The target is the DUF2097 domain-containing protein from Methanobacteriaceae, and the binder is a 77-residue minibinder.

Target sequence: MEKILKMDCDEAISYVKDNVNDYDYLELSYNRVFTPGEVISVETDHLKGKDVCNVMIQVKGDTVRNTILIDLEEVKDDLIEMRHVPKDKEEGILIEIERCEI

Starting binder, the first template: MTRKEQERVINRARREAWAEIQTGEPVLDVDILRLAVRILVEDGDDAALARMRRLFGQNPDLGRLYQEVVAEERAAQ

Predicted complex (target, then binder):
Amino acid sequence: MEKILKMDCDEAISYVKDNVNDYDYLELSYNRVFTPGEVISVETDHLKGKDVCNVMIQVKGDTVRNTILIDLEEVKDDLIEMRHVPKDKEEGILIEIERCEI
Amino acid sequence: MTRKEQERVINRARREAWAEIQTGEPVLDVDILRLAVRILVEDGDDAALARMRRLFGQNPDLGRLYQEVVAEERAAQ
């Protein structure tokens, strides 16, 4: 049975920074966009006074390899859910994301 | 229904369809799909409807189901 965690958007970004590694499977849902795939990289930075959390995902199921880059800080108000399956695991963790406080 | 609840309904339909596409096993709750499509049709969100069609179309049976549900919800407007 898959675990369900509930957290706010800042906690969700921290989850990604602390727990999501290359080759993990990540389904990232923000607004009405769904991006299932393999994590290529998670890179964090602080640029021009702003935090950045770049996640690069190789989208699954496409006959042309599609790689997308998403800055989670940029879209954090639109984050809805993530499903994270660590590499070598079959069951994942569903993360439901509450609205950010602004 | 709150906006966030609406978003979760839509995302649940997408996640379940994706799981069914990946495994070949029945996962999708048709009532969830119908509610998701109703929300999108009522919002007039044609871009989201198109993205969902592309997802569901990866499986011919799900693609046909999706098109039927969309047609039904549009007719009910």
């Amino acid at each position: 049975m898959e675990k369900i965690l509930k957290m706010d958007c800042d906690e969700a970004i921290s989850y990604v920074k602390d727990n999501v590694n290359d080759y993990d499977y990540l389904e990232l849902s923000y607004n009405r966009v769904f991006t299932p795939g393999e994590v290529i990289s998670v890179e964090t930075d602080h640029l021009k006074g702003k935090d950045v959390c770049n996640v690069m995902i190789q989208v699954k199921g496409d006959t042309v390899r599609n790689t997308i880059l998403i800055d989670l800080e940029e879209v954090k108000d639109d984050l809805i859910e993530m499903r994270h399956v660590p590499k070598d695991k079959e069951e994942g963790i569903l993360i439901e994301i509450e609205r950010c406080e602004i | 229904m709150t906006r966030k609840e609406q978003e979760r309904v839509i995302n649940r339909a997408r996640r379940e369809a994706w799981a069914e596409i990946q495994t070949g096993e029945p996962v999708l709750d048709v009532d969830i799909l119908r509610l998701a499509v109703r929300i999108l049709v009522e919002d007039g969100d044609d871009a989201a409807l198109a993205r969902m069609r592309r997802l569901f179309g990866q499986n011919p049976d799900l693609g046909r189901l999706y098109q039927e549900v969309v047609a039904e919800e549009r007719a009910a407007q």

Every structure and binding outcome below is a computer prediction; nothing has been measured in the laboratory.

The first round carries two mutations, R15A in helix 1 and I39A in helix 2 of the binder. In the template, R15 packs against the target's F34 and L94 and forms a salt bridge with its E81, while I39 only grazes the target's R32. Tell me whether the R15A, I39A variant is predicted to gain or lose affinity for the target.

Result: It is predicted to lose affinity, so the template stays as it was. The model gives no reliable placement for the variant, so its new contacts can't be read. A likely reason is that alanine is too short and uncharged to pair with E81, though I39A may contribute.

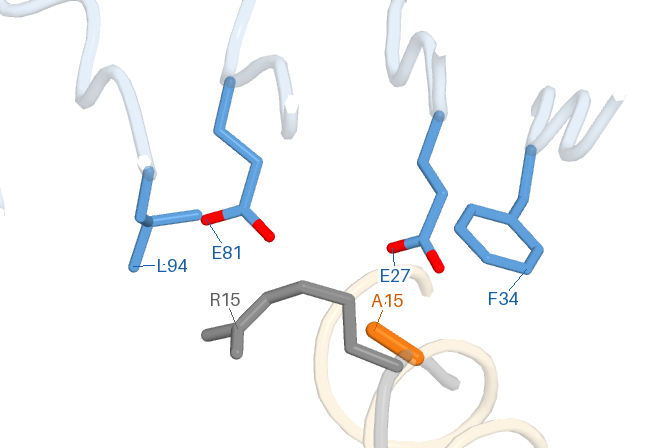
R15A in close-up, with the old side chain in gray, the new one in orange and the target's residues, including F34, E81 and L94, in blue. In every panel, a dashed line is a polar contact in that particular model; some don't hold up in repeat predictions, and the text doesn't count them.

The next round changes two helix 1 residues, I10Q and W18F. I10 packs on the target's R32. W18 covers more ground: it hydrogen-bonds to the target's Y25 and packs against F34, P36, K60 and G61. Assuming the I10Q, W18F variant were built, would it be expected to beat the template at binding the target?

Result: Most likely not; it is predicted to fall far short, and the template is kept. Again the variant's pose is too uncertain to interpret. Phenylalanine is still aromatic but smaller, and it cannot hydrogen-bond to Y25 through its side chain, which may be part of the loss.

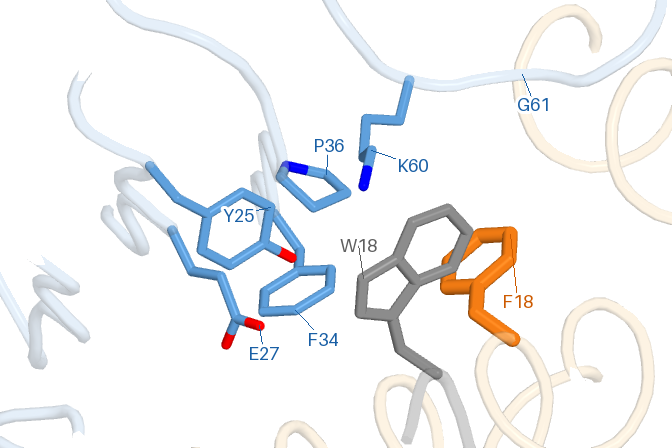
W18F in close-up, beside the target's Y25, F34, P36, K60 and G61.

This round tests position 18 alone, with W18E. The tryptophan being replaced has the same contacts as before: the hydrogen bond to Y25 and the packing on F34, P36, K60 and G61. I would appreciate it if you could let me know whether the W18E substitution is predicted to improve or spoil binding to the target.

Result: It is predicted to spoil it, and the template keeps W18. No dependable pose comes out of the model. With only one mutation, the loss belongs to this position; presumably a charged, non-aromatic side chain is a poor partner for F34 and P36.

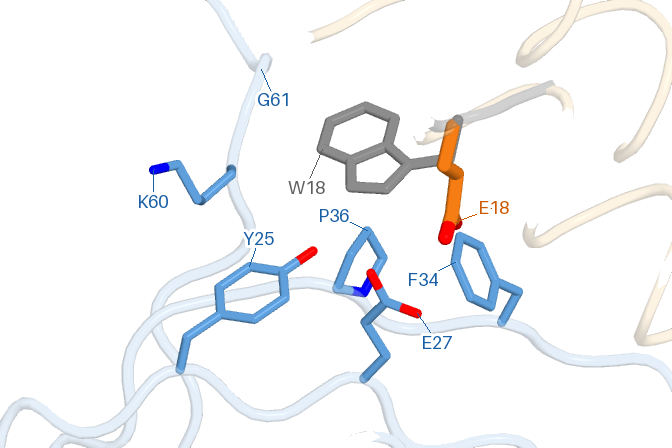
W18E laid onto the earlier design's pose, near the target's Y25, F34, P36 and K60.

Three helix 1 mutations come together here: R3D, N11R and R15W. R3 lies close to the target's R32, positive beside positive. N11 hydrogen-bonds to the target's S29 and E81, and R15 packs on F34 and L94 while bridging to E81. Tell me whether the R3D, N11R, R15W variant is predicted to gain or lose affinity for the target.

Result: A large predicted loss, so none of the three is carried forward. The variant's contacts can't be trusted. Tryptophan has no positive charge to offer E81, which may matter, but the round cannot separate the three changes.

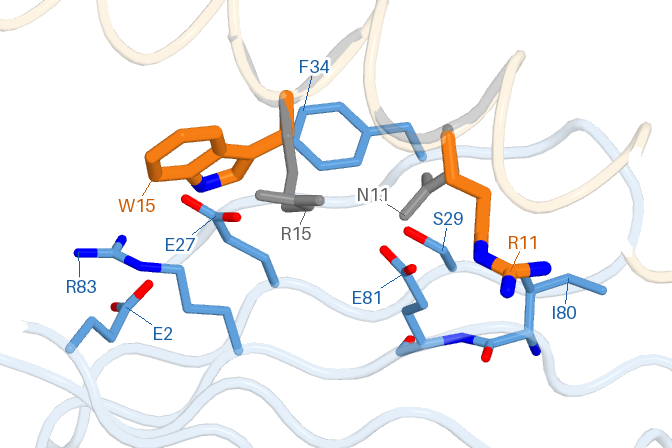
R15W and N11R laid onto the earlier design's pose, near the target's S29, F34 and E81.

Now R3P in helix 1 is paired with D43S in helix 2. R3 still sits near the like-charged R32 of the target, whereas D43 forms a salt bridge with that same R32. Assuming the R3P, D43S variant were built, would it be expected to beat the template?

Result: Probably not; it is predicted to fall short, and the template is unchanged. The model does not settle on a pose. Serine is uncharged and cannot replace the salt bridge to R32, a plausible cause, though R3P is not ruled out.

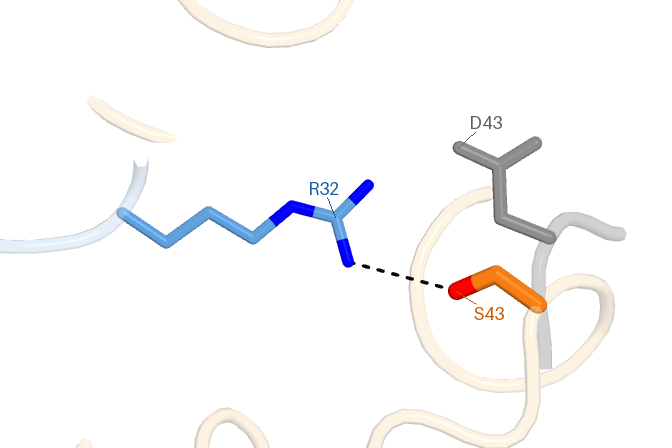
D43S in close-up, beside the target's R32.

This variant combines R15G in helix 1 with D45I in the loop after helix 2. R15 packs on the target's F34 and L94 and bridges to E81; D45 forms a salt bridge with R32. I'd be glad to know whether the R15G, D45I pair is predicted to improve or spoil binding.

Result: It is predicted to spoil it badly, and the template stays. No pose is firm enough to describe. Both mutations remove a charge that pairs with an opposite charge on the target, which probably hurts, but the share of each is unknown.

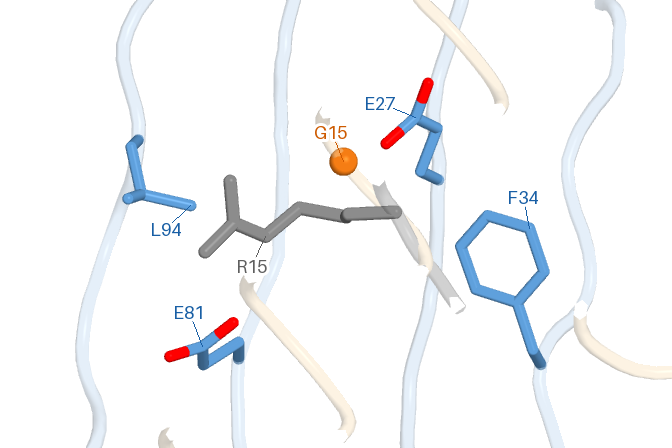
R15G laid onto the earlier design's pose, near the target's F34, E81 and L94.

Two helix 2 neighbours change next: L40E and D43L. L40 packs on the target's R32, and D43 forms a salt bridge with it. The pair in effect moves a negative charge from one position to the other. Tell me whether the L40E, D43L variant is predicted to gain or lose affinity.

Result: It is predicted to lose affinity, and both original residues remain. The modelled placement is unreliable. Perhaps a negative charge at position 40 does not make up for the one lost at 43, but the mutations were not tested apart.

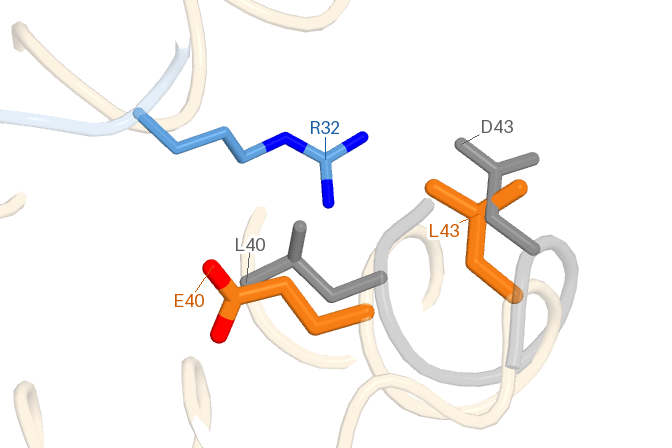
L40E and D43L in close-up, beside the target's R32.

This round has three mutations: I10S and R14W in helix 1, and D43Y in helix 2. I10 packs on the target's R32. R14 hydrogen-bonds to the backbone of R32 and packs on V33 and F34. D43 holds its salt bridge to R32. Assuming the I10S, R14W, D43Y variant were built, would it be expected to beat the template?

Result: Probably not; the prediction puts it behind, and the template stands. Its contacts cannot be read with confidence. Tyrosine lacks the negative charge that D43 offers R32, one possible cause among three changes.

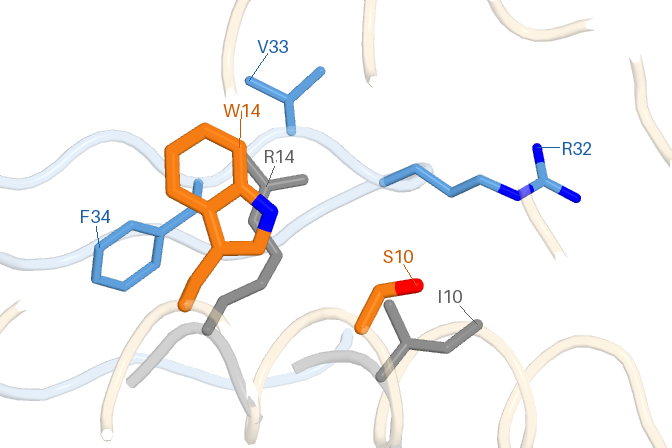
R14W and I10S in close-up, near the target's R32, V33 and F34.

A single mutation follows: A19R, in helix 1 next to W18. A19 has no steady contact with the target. Would the A19R substitution be predicted to improve or spoil binding?

Result: It is predicted to improve it, and A19R joins the template. R19 forms a salt bridge with the target's E27 and packs on R83, despite the like charge there. Nearby, W18 gains a hydrogen bond to E27 and N11 packs on I80, while R15 now packs on E81 rather than F34. The new charge pairing with E27 is the likeliest reason.

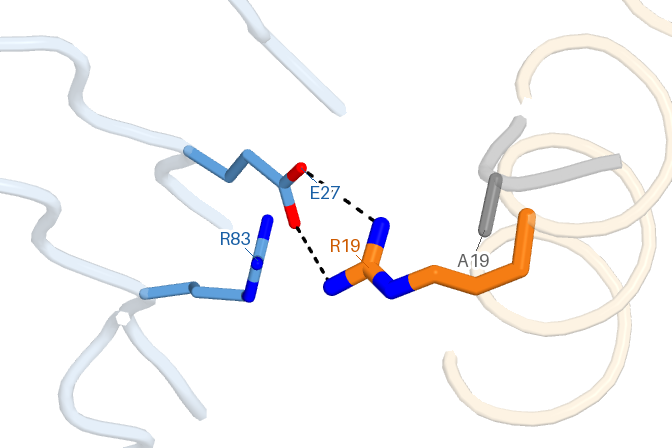
A19R in close-up, beside the target's E27 and R83.

With R19 in place, the next variant carries W18Y in helix 1 and D43I in helix 2. W18 now hydrogen-bonds to the target's Y25 and E27 and packs on F34, P36 and K60; D43 bridges to R32. Tell me whether the W18Y, D43I variant is predicted to gain or lose affinity.

Result: It is predicted to lose a great deal, so the template does not move. No credible pose is available. Tyrosine is aromatic and polar but smaller than tryptophan, so size may matter at 18; losing the charge at 43 may hurt too.

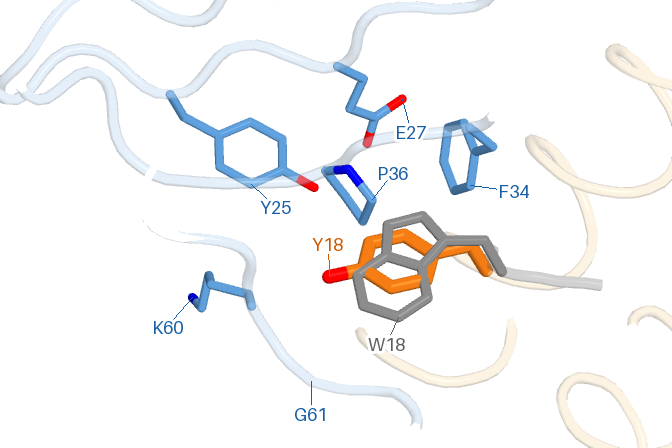
W18Y in close-up, near the target's Y25, E27, F34, P36 and K60.

Both mutations in this round are in helix 1: R8L and I10G. R8 hydrogen-bonds to the backbone of the target's I80 and I97, and I10 packs on R32. Assuming the R8L, I10G variant were built, would it be expected to beat the template?

Result: Most likely, yes; it is predicted to be better, and both mutations enter the template. Yet L8 only brushes I80 and G10 has no steady contact. K4 also loses its contacts with L79 and I80, and E7 its packing on I80, while Q58 in helix 3 gains packing on G61. These contacts do not explain the gain.

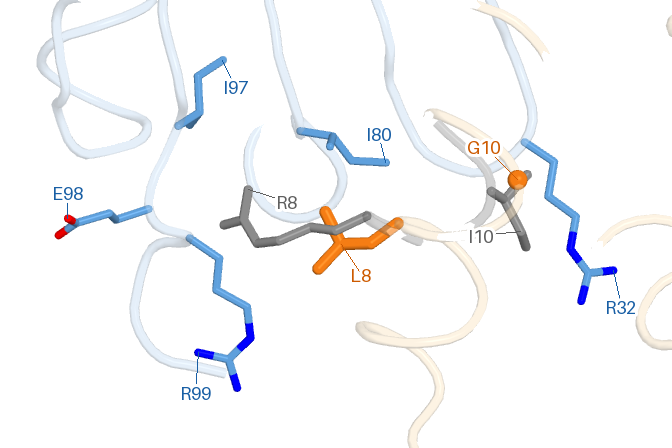
R8L and I10G in close-up, near the target's R32, I80 and I97.

Here R3Q in helix 1 meets A48R in helix 3. R3 sits near the target's like-charged R32, and A48 packs on that same residue. Is the R3Q, A48R combination predicted to improve or spoil binding?

Result: It is predicted to spoil it severely, and the template is retained. The variant has no pose worth reading. An arginine at 48 would bring positive charge towards R32, a plausible source of repulsion, though R3Q came with it.

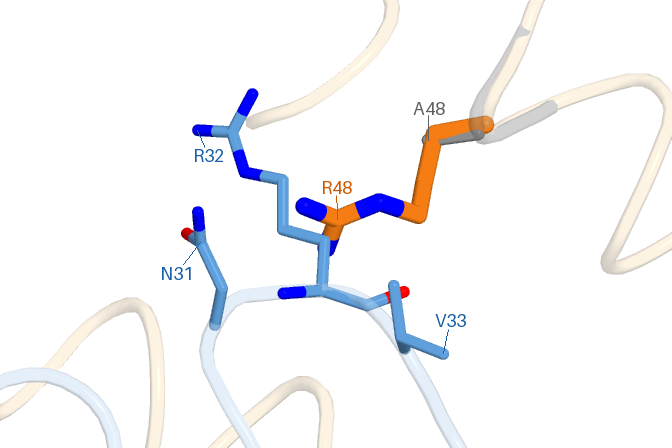
A48R laid onto the earlier design's pose, near the target's N31, R32 and V33.

K4D is tested alone, near the start of helix 1. In the current template, K4 packs on the target's R99, positive against positive. Tell me whether the K4D variant is predicted to gain or lose affinity for the target.

Result: It is predicted to lose affinity, and K4 stays. This pose is readable, and it shows D4 in a salt bridge with R99. That looks favorable on charge alone, so the contacts do not explain the loss.

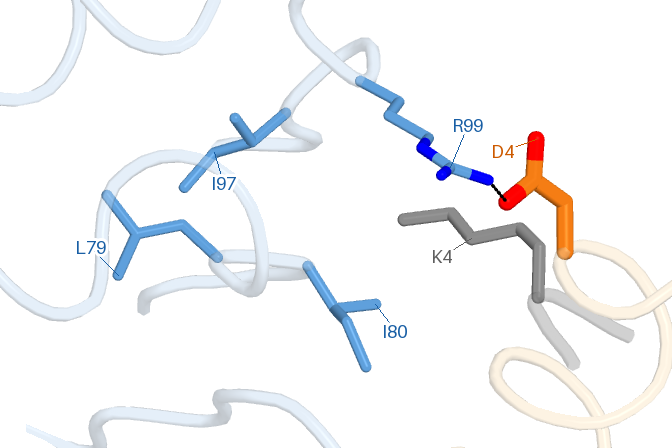
K4D in close-up, near the target's L79, I80, I97 and R99.

Another single mutation: R3S, in helix 1. R3 is close to the target's R32, with like charges facing. Assuming the R3S variant were built, would it be expected to beat the template?

Result: Probably not; the two are predicted to be about even, and the template keeps R3. S3 has no steady contact, and E7 loses its salt bridge with R32. Relief from a like charge may roughly offset that lost bridge.

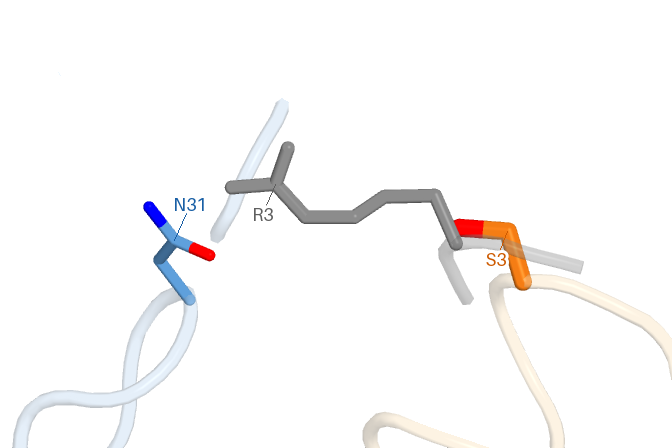
R3S in close-up, beside the target's N31.

K4D returns, now together with E7D, one helical turn further along helix 1. K4 packs on the target's R99; E7 packs on R32 and forms a salt bridge with it. Would you expect the K4D, E7D pair to be predicted to improve or spoil binding?

Result: It is predicted to improve it, and both mutations join the template. D4 and D7 both form salt bridges with R99, and D7 packs on I80. R3 now bridges to the target's D78 but sits near R99, L55 packs on F34, and Q58 loses a hydrogen bond to the backbone of G61. Two acids near R99 may suit its charge better than one; E7D alone is untested.

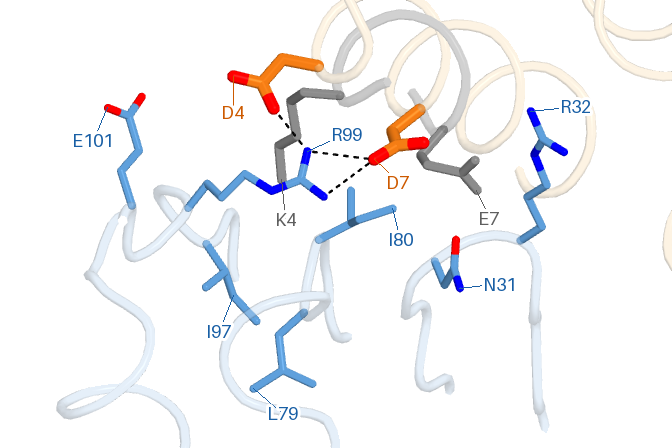
E7D and K4D in close-up, near the target's R32, I80 and R99.

This round changes N11H and Q22E, both in helix 1. N11 hydrogen-bonds to the target's S29 and E81 and packs on I80; Q22 barely reaches K60. Tell me whether the N11H, Q22E variant is predicted to gain or lose affinity.

Result: A large loss is predicted, and the template is unchanged. The binder settles in a different pose, where H11 only skims E81 and E22 has no steady contact. Histidine's different size and shape may not fit where asparagine did, but Q22E is not excluded.

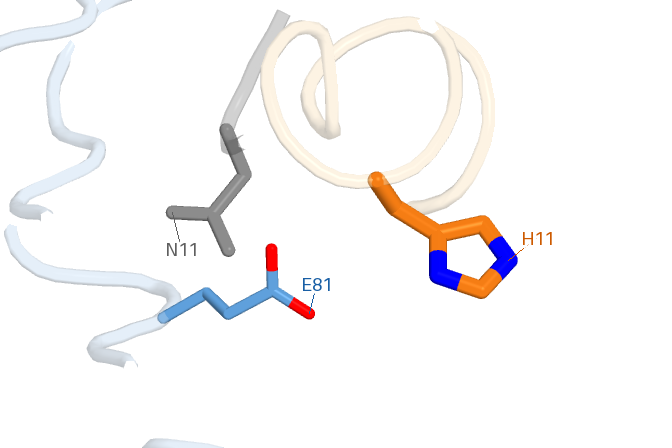
N11H beside the target's E81, with the old binder laid onto the new pose.

Three mutations come next: R14V and R19A in helix 1, and I39V in helix 2. R14 packs on the target's R32 and F34, R19 bridges to E27 near R83, and I39 hardly meets R32. Assuming the R14V, R19A, I39V variant were built, would it be expected to beat the template?

Result: Probably not; it is predicted to be far behind, and nothing is carried forward. The model commits to no clear pose. Alanine at 19 gives up the charge that pairs with E27, a likely contributor, though the other two changes are mixed in.

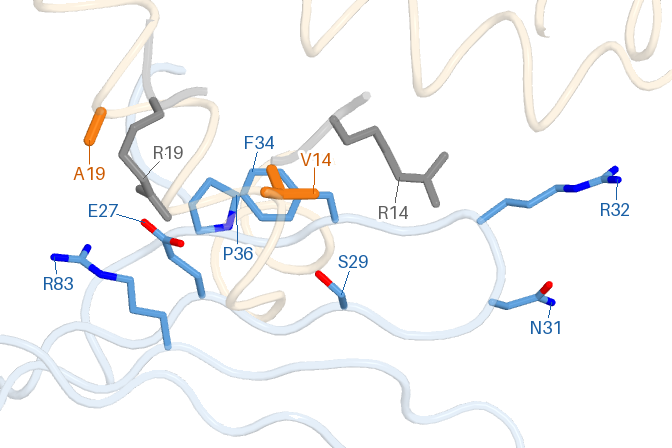
R14V and R19A laid onto the earlier design's pose, near the target's E27, R32, F34 and R83.

This variant has three helix 1 mutations: L8R, R12L and R14Q. L8 only brushes the target's I80, R12 has no steady contact, and R14 packs on R32 and F34. Is the L8R, R12L, R14Q variant predicted to improve or spoil binding?

Result: It is predicted to improve it, and all three enter the template. R8 again hydrogen-bonds to the backbone of I80 and I97 and packs on I80. Q14 keeps F34, L12 still touches nothing steadily, and Q6 gains a hydrogen bond to R32. R3 moves from D78 and R99 to R32, and R51 loses its hydrogen bond to the R32 backbone. Arginine's hydrogen bonds, which a leucine side chain cannot make, may help, but the three changes are not separated.

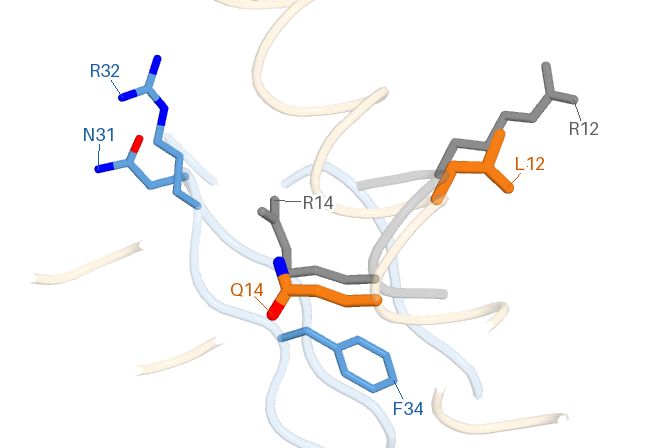
R14Q and R12L in close-up, near the target's N31, R32 and F34.

This last template is the best design overall, predicted to be far better than the start. It differs from it by K4D, E7D, I10G, R12L, R14Q and A19R; position 8 is arginine again.

Final binder: MTRDEQDRVGNLAQREAWREIQTGEPVLDVDILRLAVRILVEDGDDAALARMRRLFGQNPDLGRLYQEVVAEERAAQ

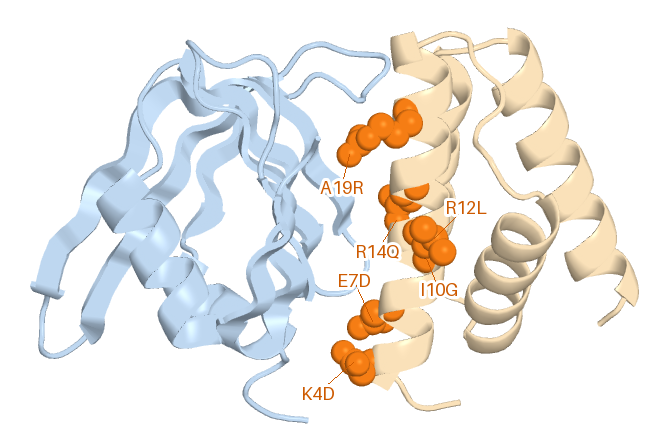
The whole final complex, with the target in pale blue, the binder in pale orange and the side chains that differ from the start as orange spheres.

What does this target want from a binder? The predictions favor a first helix that carries most of the interface. Position 18 wants tryptophan: glutamate alone is predicted to be worse, and phenylalanine and tyrosine also fail, though in company. Position 19 wants a positive charge for the target's E27, the clearest single gain. Position 15 seems to want arginine for E81, and position 11 asparagine for S29 and E81, but their replacements were never tested alone.

The target's arginines call for acids. D43 and D45 pair with R32, and every variant that removes either charge is predicted to be worse, always alongside another change. Near R99, aspartates at 4 and 7 work as a pair, whereas K4D alone does not. Avoid adding positive charge at 48, with the caution that A48R was tested only with R3Q.

Other positions look more tolerant. Serine at 3 is about even, and glycine at 10 sits in improved designs. Position 14 accepts glutamine in a winning trio, while tryptophan and valine appear only in losing groups. Position 8 appears in gains both as leucine and as arginine, so its own preference remains open.